The target is a DUF2513 domain-containing protein from Gammaproteobacteria.

Target sequence: MFSIHIEEFFLDCTKILKQLYMSFPMKSNVFVEDISGPDQADEYGLHSDRFQSCFGAMLWLEQERFIKFESTLKQEAIDQATLTSKGLKLMSSICHDQQINVLTEQIHPIIEGLKGLPNIDTLNHIMKHGTSSQLAIAMQHLIHKYSDN

Starting minibinder sequence: GDEAERRRLEEILQRLYLWIYYFLNQPWGDDIVLEANLRSPNAPERSRERRARRKARYRKNLESFAEVQRKLA

Backbone model:
């Protein structure tokens, strides 16, 4: 359904939001290599496309007001980052999305306690037991639901 | 062709220039450890490793910039 780079984008968004959720309300650094893995720089020493796309996801999340940060650290991290109220609402709200609930049932059709959990717990379940495509679908739905438009 | 290779090298030079520019013009100070990172049991070691990698990359990118600049001369 999604191209690989779009699936990677949603995976990166999920990991970034999760890290900031776990540290909320304390400000923290988010390093690109902690999200997308060690950088495989090219022969000139330039950051890989995978690395740059992940850093771009951090900037995009701020542009869309899901996160905020004070600055960047040498193009390798965002500095003094935390969730906005919108980002917190996305992660902490109870998951009522019917398509996401169907996804979690397909992954583990008989797991006590999955229904009525916060979105962070649903995303953790999909990350642990699902596919990157399933996670991308879930994150796309949540981003859409909590976007301003 | 020769024109296509020249354009590729020019793009690489621009990317190297921008990387070096942002590296030199970002504040130091707080890129070692933030308060939240101090709570990690591995925070000092990870901070040192990240700094060493950034310094090595800076040196590499300076060398690449000079190399590509010579190829375009």
């Amino acid at each position: 359904m999604f191209s690989i780079h779009i699936e990677e984008f949603f995976l990166d968004c999920t990991k970034i939001l999760k890290q900031l959720y776990m540290s909320f309300p304390m400000k923290s650094n988010v390093f690109v290599e902690d999200i997308s893995g060690p950088d495989q720089a090219d022969e000139y020493g330039l950051h890989s496309d995978r690395f740059q796309s992940c850093f771009g996801a951090m900037l995009w999340l701020e542009q869309e007001r899901f996160i905020k940060f004070e600055s960047t650290l040498k193009q390798e991290a965002i500095d003094q980052a935390t969730l906005t109220s919108k980002g917190l609402k996305l992660m902490s709200s109870i998951c009522h999305d019917q398509q996401i609930n169907v996804l979690t049932e397909q992954i583990h059709p008989i797991i006590e306690g999955l229904k009525g959990l916060p979105n962070i717990d649903t995303l953790n379940h999909i990350m642990k037991h699902g596919t990157s495509s399933q996670l991308a679908i879930a994150m796309q739905h949540l981003i859409h639901k909590y976007s301003d438009n | 062709g020769d024109e296509a290779e020249r354009r590729r090298l020019e793009e690489i030079l621009q990317r190297l220039y921008l990387w070096i520019y942002y590296f030199l013009n970002q504040p130091w100070g707080d890129d070692i450890v933030l308060e939240a990172n101090l709570r990690s049991p591995n925070a000092p070691e990870r901070s040192r490793e990240r700094r060493a990698r950034r310094k090595a990359r800076y040196r590499k990118n300076l060398e690449s910039f000079a190399e590509v600049q010579r190829k375009l001369a």

All structures and binding effects described here are computed predictions, not laboratory measurements.

## Variant 1: R57F

R57F, in the binder's third helix, reduces predicted binding. It trades a flexible, positively charged side chain for an aromatic ring. Neither the starting design nor the variant can be placed reliably on the target, so contacts cannot explain the drop. The starting design remains the baseline.

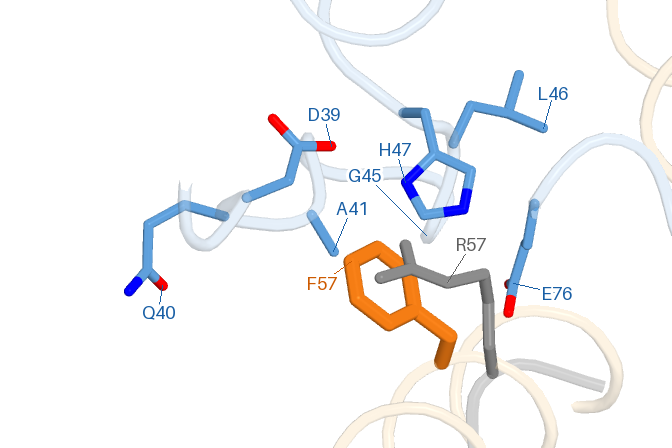
R57F near target residues D39, H47 and E76, with the old side chain in gray, the new one in orange and the target's residues in blue. These views use one predicted model apiece and draw its polar contacts as dashes; the description keeps to bonds found in a majority of the models.

## Variant 2: F23D

With F23D in helix 1, predicted binding is essentially unchanged, and the replacement is not kept. Going from a hydrophobic ring to a small acid is a big chemical step, but with the binding mode uncertain for both, the tie says little about what this position needs.

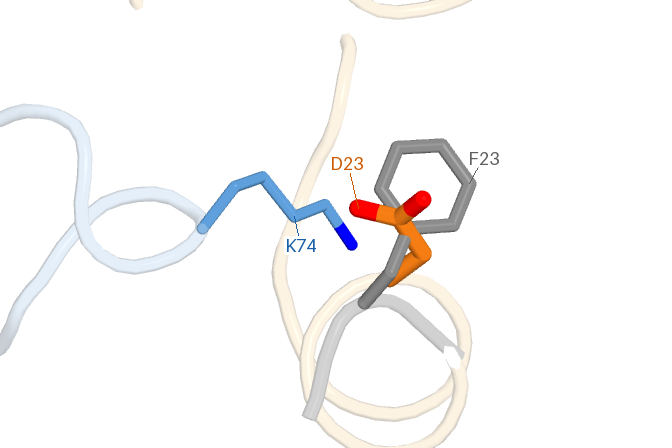
F23D beside target K74.

## Variant 3: P27W and L34A

Two loop replacements, P27W and L34A, together score below the baseline. One exchanges a rigid proline for a bulky indole, and the other trims a hydrophobic side chain to a methyl group. There is no trustworthy complex to inspect, and neither can be blamed individually.

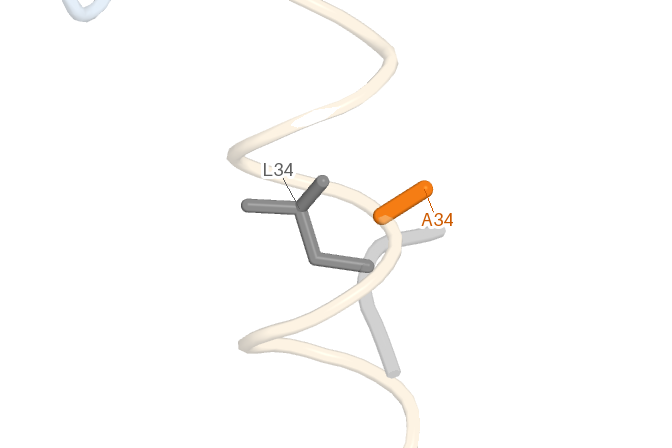
L34A, with the old binder overlaid on the new pose and no target residue near enough to draw.

## Variant 4: N37Y and R53D

Combining N37Y in helix 2 with R53D in helix 3 is predicted to be harmful. A small amide becomes a large ring, and a positive charge becomes negative. Either could be responsible, and the placement is still too uncertain for contacts to help.

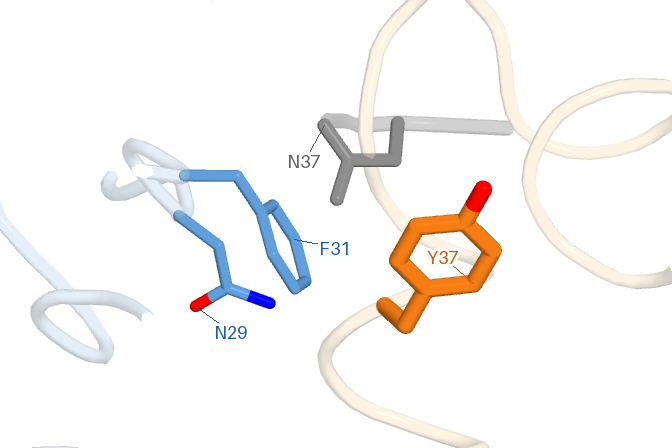
N37Y near target N29 and F31, with the old binder overlaid on the new pose.

## Variant 5: S40R

S40R, in the loop after helix 2, improves predicted binding. With serine here, the binder has no well-defined place on the target. With arginine it does, and the new residue hydrogen-bonds to the backbone of target N29 and forms a salt bridge with target D34.

The likely advantage is reach combined with charge, since arginine can donate hydrogen bonds to a backbone carbonyl and a carboxylate at once. S40R is carried forward into the baseline.

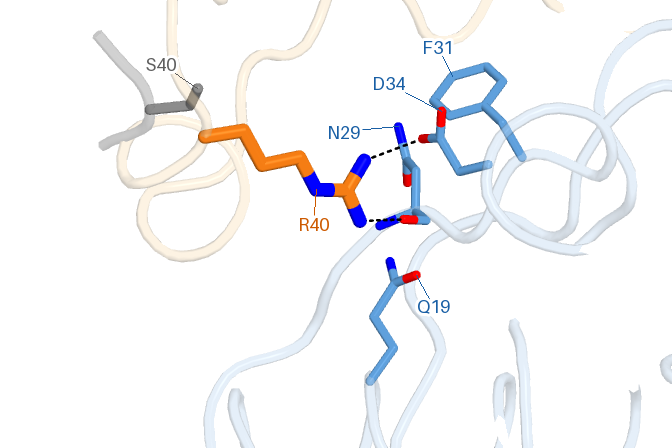
S40R among target Q19, N29, F31 and D34.

## Variant 6: R15Y

R15Y in helix 1 scores far below the new baseline. Binder R15 rests against target L46, presumably through the hydrocarbon part of its side chain. Tyrosine might seem a good partner for leucine, yet the complex is no longer predicted with confidence. A stiff ring may not fit where a flexible chain does, or the charge may matter.

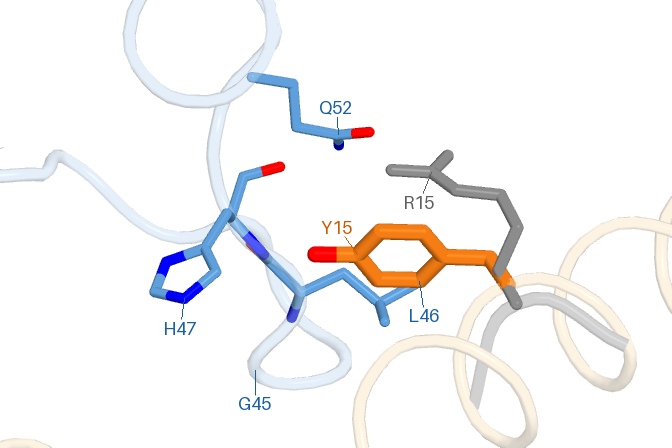
R15Y overlaid on the baseline pose, near target L46, H47 and Q52.

## Variant 7: R40L

Predicted binding is greatly reduced by the loop replacement R40L. Leucine's side chain can reproduce neither the salt bridge to target D34 nor a hydrogen bond to the target's N29 backbone, and the placement becomes uncertain again. Together with the serine result, this suggests that the site calls for a long, positive hydrogen-bond donor.

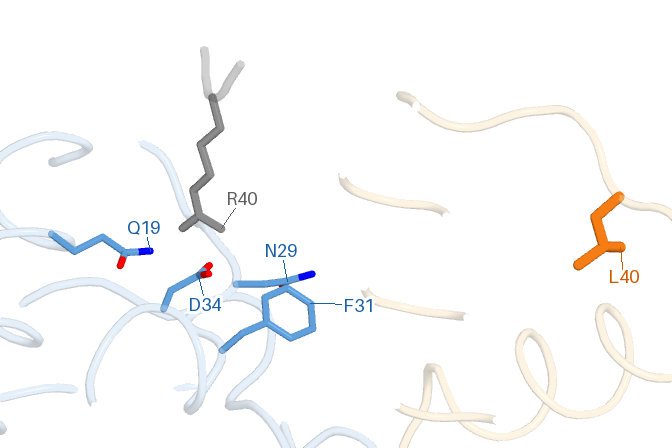
R40L overlaid on the baseline pose, near target N29 and D34.

## Variant 8: I12F and R15Q

The helix 1 pair I12F and R15Q is predicted to be very harmful. In the baseline, I12 lies against target Y44 and R15 against target L46, both in the same loop. The variant has no dependable binding mode. Phenylalanine could crowd the tyrosine, and glutamine is shorter than arginine and neutral, but the two effects cannot be separated.

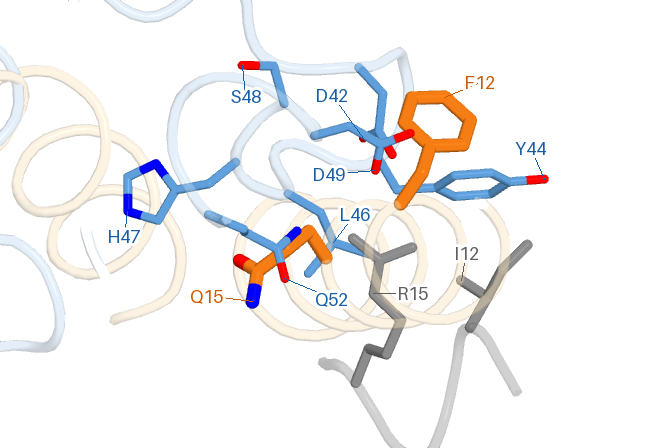
I12F and R15Q overlaid on the baseline pose, near target Y44 and L46.

## Variant 9: Q26E

Q26E, in the loop after helix 1, greatly improves predicted binding. Glutamine already hydrogen-bonds to target T72, sits against target T72 and K74, and makes backbone-mediated hydrogen bonds with target K74 and Q75. Glutamate keeps all of this and adds a hydrogen bond to the Q75 side chain. Elsewhere, binder N37 gains contact with target N29, while binder R40 loses its salt bridge to target D34.

Glutamate has nearly the shape of glutamine but is a stronger acceptor, and its charge may suit the neighboring target lysine, although no salt bridge appears. Q26E joins the baseline.

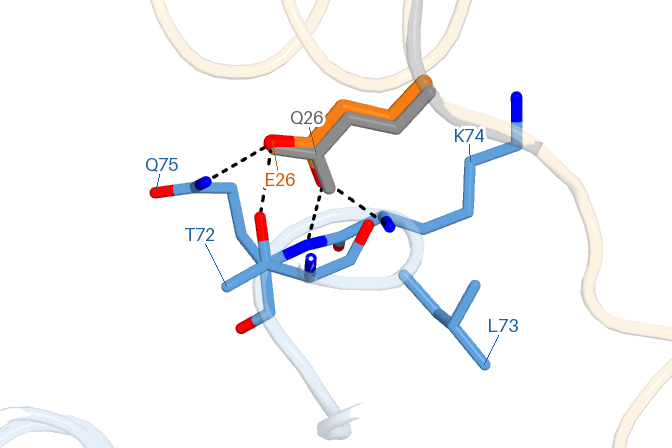
Q26E alongside target T72, L73, K74 and Q75.

## Variant 10: R15F

With R15F in helix 1, predicted binding is sharply reduced. The baseline's arginine still leans on target L46, whereas the phenylalanine variant cannot be positioned reliably. Since tyrosine behaves similarly, its hydroxyl is unlikely to be the sole problem.

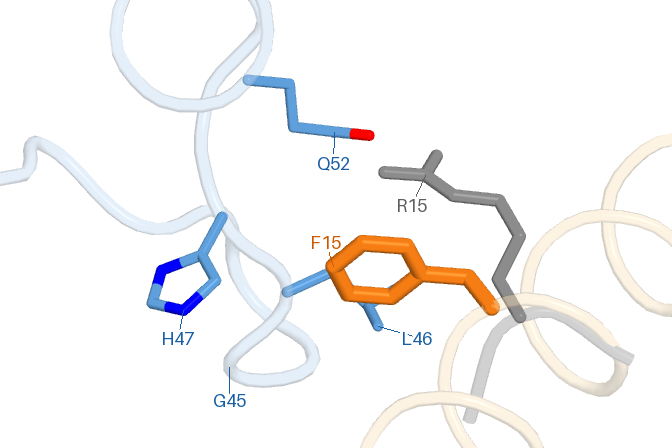
R15F overlaid on the baseline pose, near target L46, H47 and Q52.

## Variant 11: R15P and R46V

A variant carrying R15P in helix 1 and R46V in helix 3 scores far below the baseline. It removes one arginine that touches target L46 and another that pairs with target D34, and no convincing complex emerges. Proline tends to disrupt helices and valine cannot form a salt bridge, so either could account for the loss.

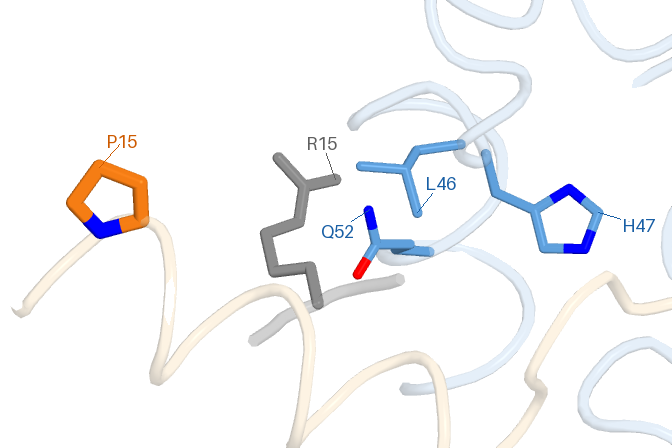
R15P overlaid on the baseline pose, near target L46, H47 and Q52.

## Variant 12: W28F and G29P

The adjacent loop replacements W28F and G29P are predicted to be helpful. W28 lies against target K74, which the smaller F28 only grazes. G29 makes just marginal contact with target N29 and L73, whereas P29 nestles against target F31, L73 and K74. In helix 1, binder W19 gains contact with target H47, K74 and Q75, while binder Y22 lets go of Q75 and binder F23 of K74.

Proline plausibly supplies a compact hydrophobic surface and stiffens the loop, but its contribution is not isolated. Both replacements enter the baseline.

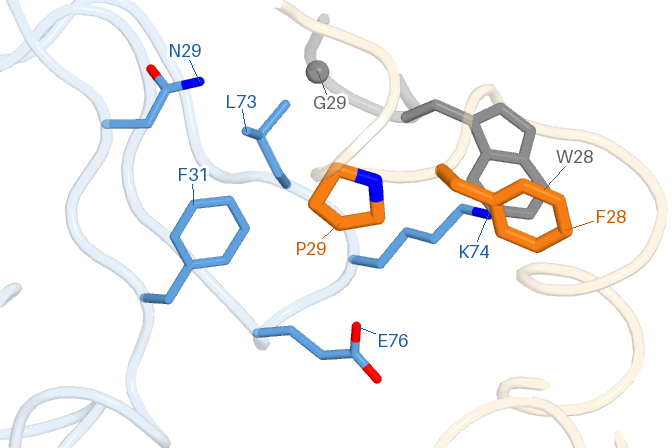
W28F and G29P with target N29, F31, L73, K74 and E76.

## Variant 13: R15V

R15V in helix 1 is predicted to be strongly harmful. Valine replaces the arginine that meets target L46, and the binder's position becomes uncertain. Valine is short and a poor helix former, but large rings also fare badly here. The common factor may be the loss of arginine's flexible reach or charge, which the leucine contact alone does not explain.

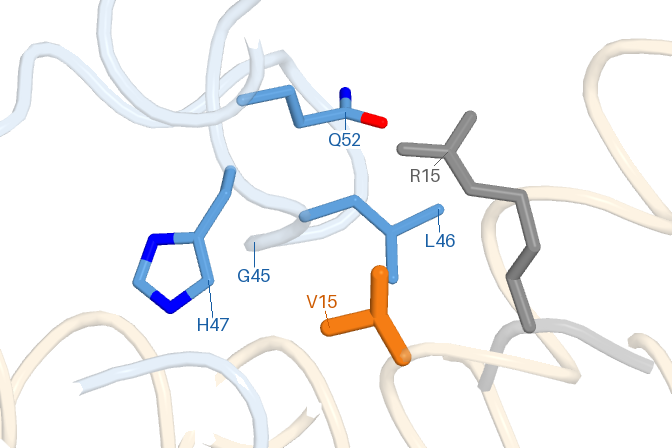
R15V overlaid on the baseline pose, near target G45, L46 and H47.

## Variant 14: K60R

K60R in helix 3 greatly reduces predicted binding. Lysine sits against target G45, while arginine instead hydrogen-bonds to the backbone of target E43. Farther away, binder W19 loses contact with target K74, binder P27 loses its backbone hydrogen bond to that lysine, and binder D30 parts from target F31.

The charge is conserved, so the bulkier head group may be shifting the binder, gaining one local bond at the expense of the wider fit.

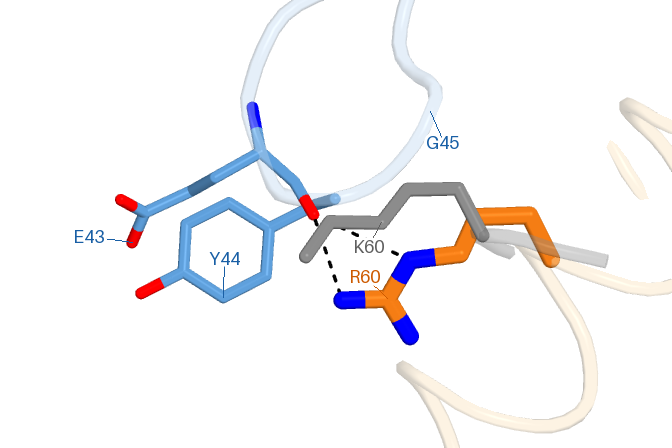
K60R next to target E43, Y44 and G45.

## Variant 15: D30W

The loop replacement D30W scores far below the baseline. Aspartate contacts target F31, and although tryptophan could in principle stack on that ring, the variant has no reliable placement. The indole may simply be too large for this part of the interface.

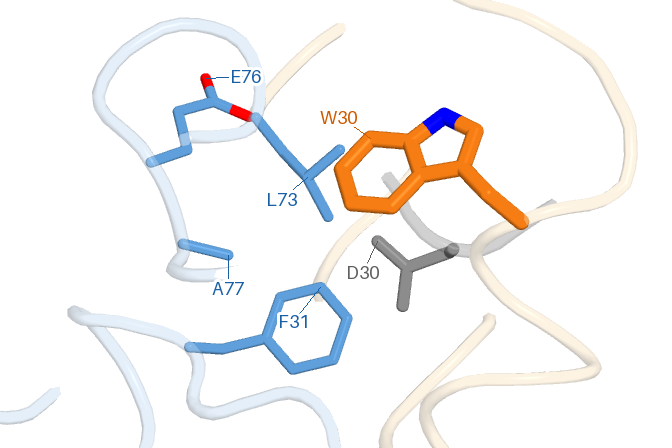
D30W overlaid on the baseline pose, near target F31, L73 and E76.

## Variant 16: F28D

Predicted binding is improved by F28D, in the same loop. Where phenylalanine only brushes target K74, aspartate makes fuller contact. Binder W19 exchanges its packing against target H47, K74 and Q75 for a hydrogen bond to H47. Binder Y22 regains contact with target Q75, and binder F23 recovers its backbone hydrogen bond to target K74.

A small acid probably complements the lysine better than a ring does, though no salt bridge is modelled. F28D is carried forward.

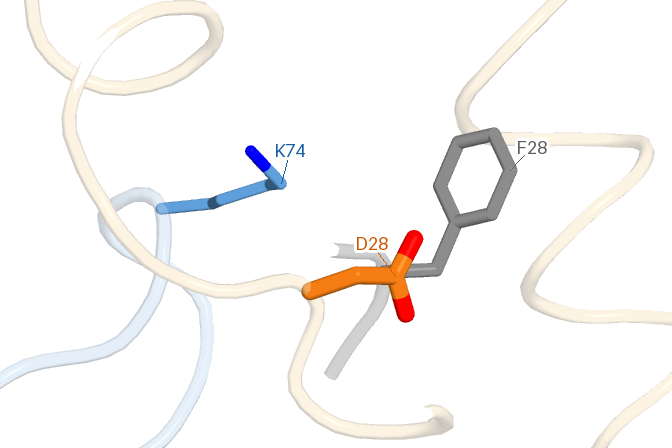
F28D beside target K74.

## Variant 17: R8I and R46I

Together, R8I in helix 1 and R46I in helix 3 severely reduce predicted binding. In the baseline, R8 hydrogen-bonds to target Y44, and R46 forms salt bridges with target E33 and D34. An isoleucine side chain can do neither job, which may be why the complex becomes ill-defined. Which loss matters more is unresolved.

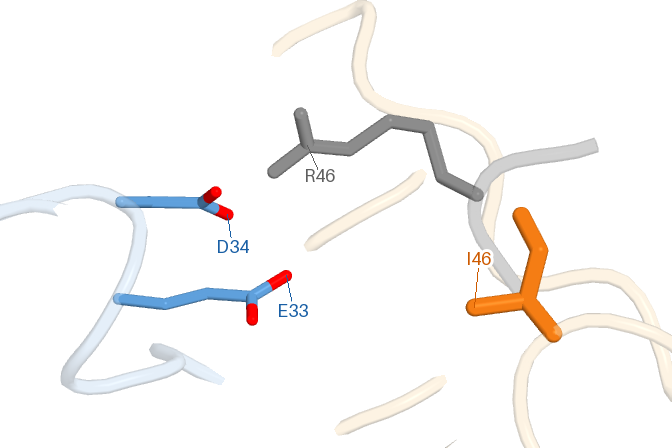
R46I overlaid on the baseline pose, near target E33 and D34.

## Variant 18: A36Q and N61Q

A36Q in helix 2 plus N61Q in helix 3 is predicted to be highly harmful. A36 fits against target M26 and S28, and N61 against target G45. Both replacements lengthen a side chain where the proteins already meet, so crowding at either site could explain why the variant finds no convincing position.

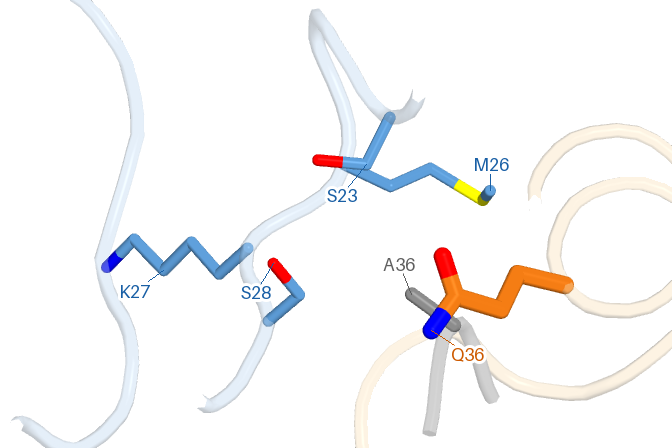
A36Q with target S23, M26, K27 and S28.

## Variant 19: L16V

L16V in helix 1 scores far below the baseline. Binder L16 makes a hydrophobic contact with target L46, and with valine the binding mode is no longer clear. Valine is also nonpolar, but it is shorter and branches nearer the backbone, so it may fall short of its partner or weaken the helix.

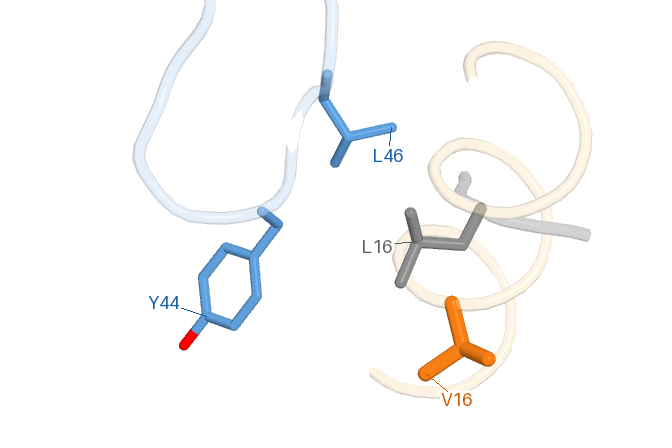
L16V overlaid on the baseline pose, near target Y44 and L46.

## What this target wants from a binder

The best design is variant 16, which scores far above the start and has a confidently predicted interface. It carries Q26E, W28D (by way of phenylalanine), G29P and S40R.

Final sequence: GDEAERRRLEEILQRLYLWIYYFLNEPDPDDIVLEANLRRPNAPERSRERRARRKARYRKNLESFAEVQRKLA

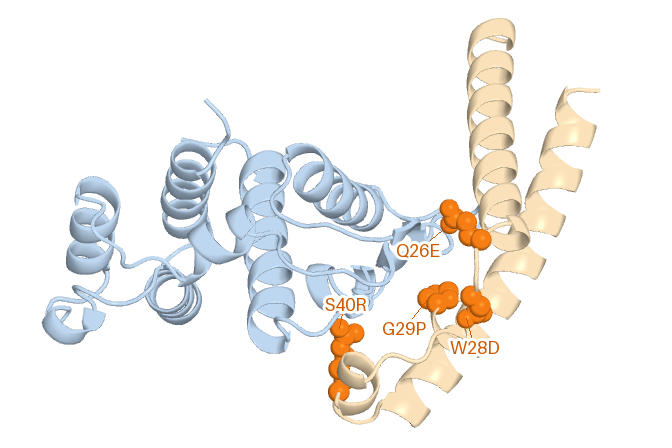
The whole final complex, with the target in pale blue, the binder in pale orange and side chains that differ from the start as orange spheres.

The predictions favor long, positive side chains facing the target's acidic E33 and D34. In the final model, binder R40 again pairs with D34, R46 with both acids, and R50 and R53 with E33. Binder R54 and R57 add salt bridges to target E76 and D39, respectively. Position 40 has the most direct support from single replacements.

Along the target loop from T72 to Q75, they favor acidic residues at binder positions 26 and 28, both touching target K74. Binder P29 covers target F31 and L73, although it is only tested as part of a pair.

Around target Y44, G45 and L46, they favor keeping the existing fit: arginine at binder position 15, leucine at 16 and lysine at 60. Binder R8, I12 and N61 also contact this loop, and binder A36 meets target M26 and S28, but their importance is inferred only from double replacements.

The predictions argue against swapping interface arginines for hydrophobic residues, putting a bulky ring at binder position 30, or assuming that a conservative replacement such as K60R or L16V will be harmless.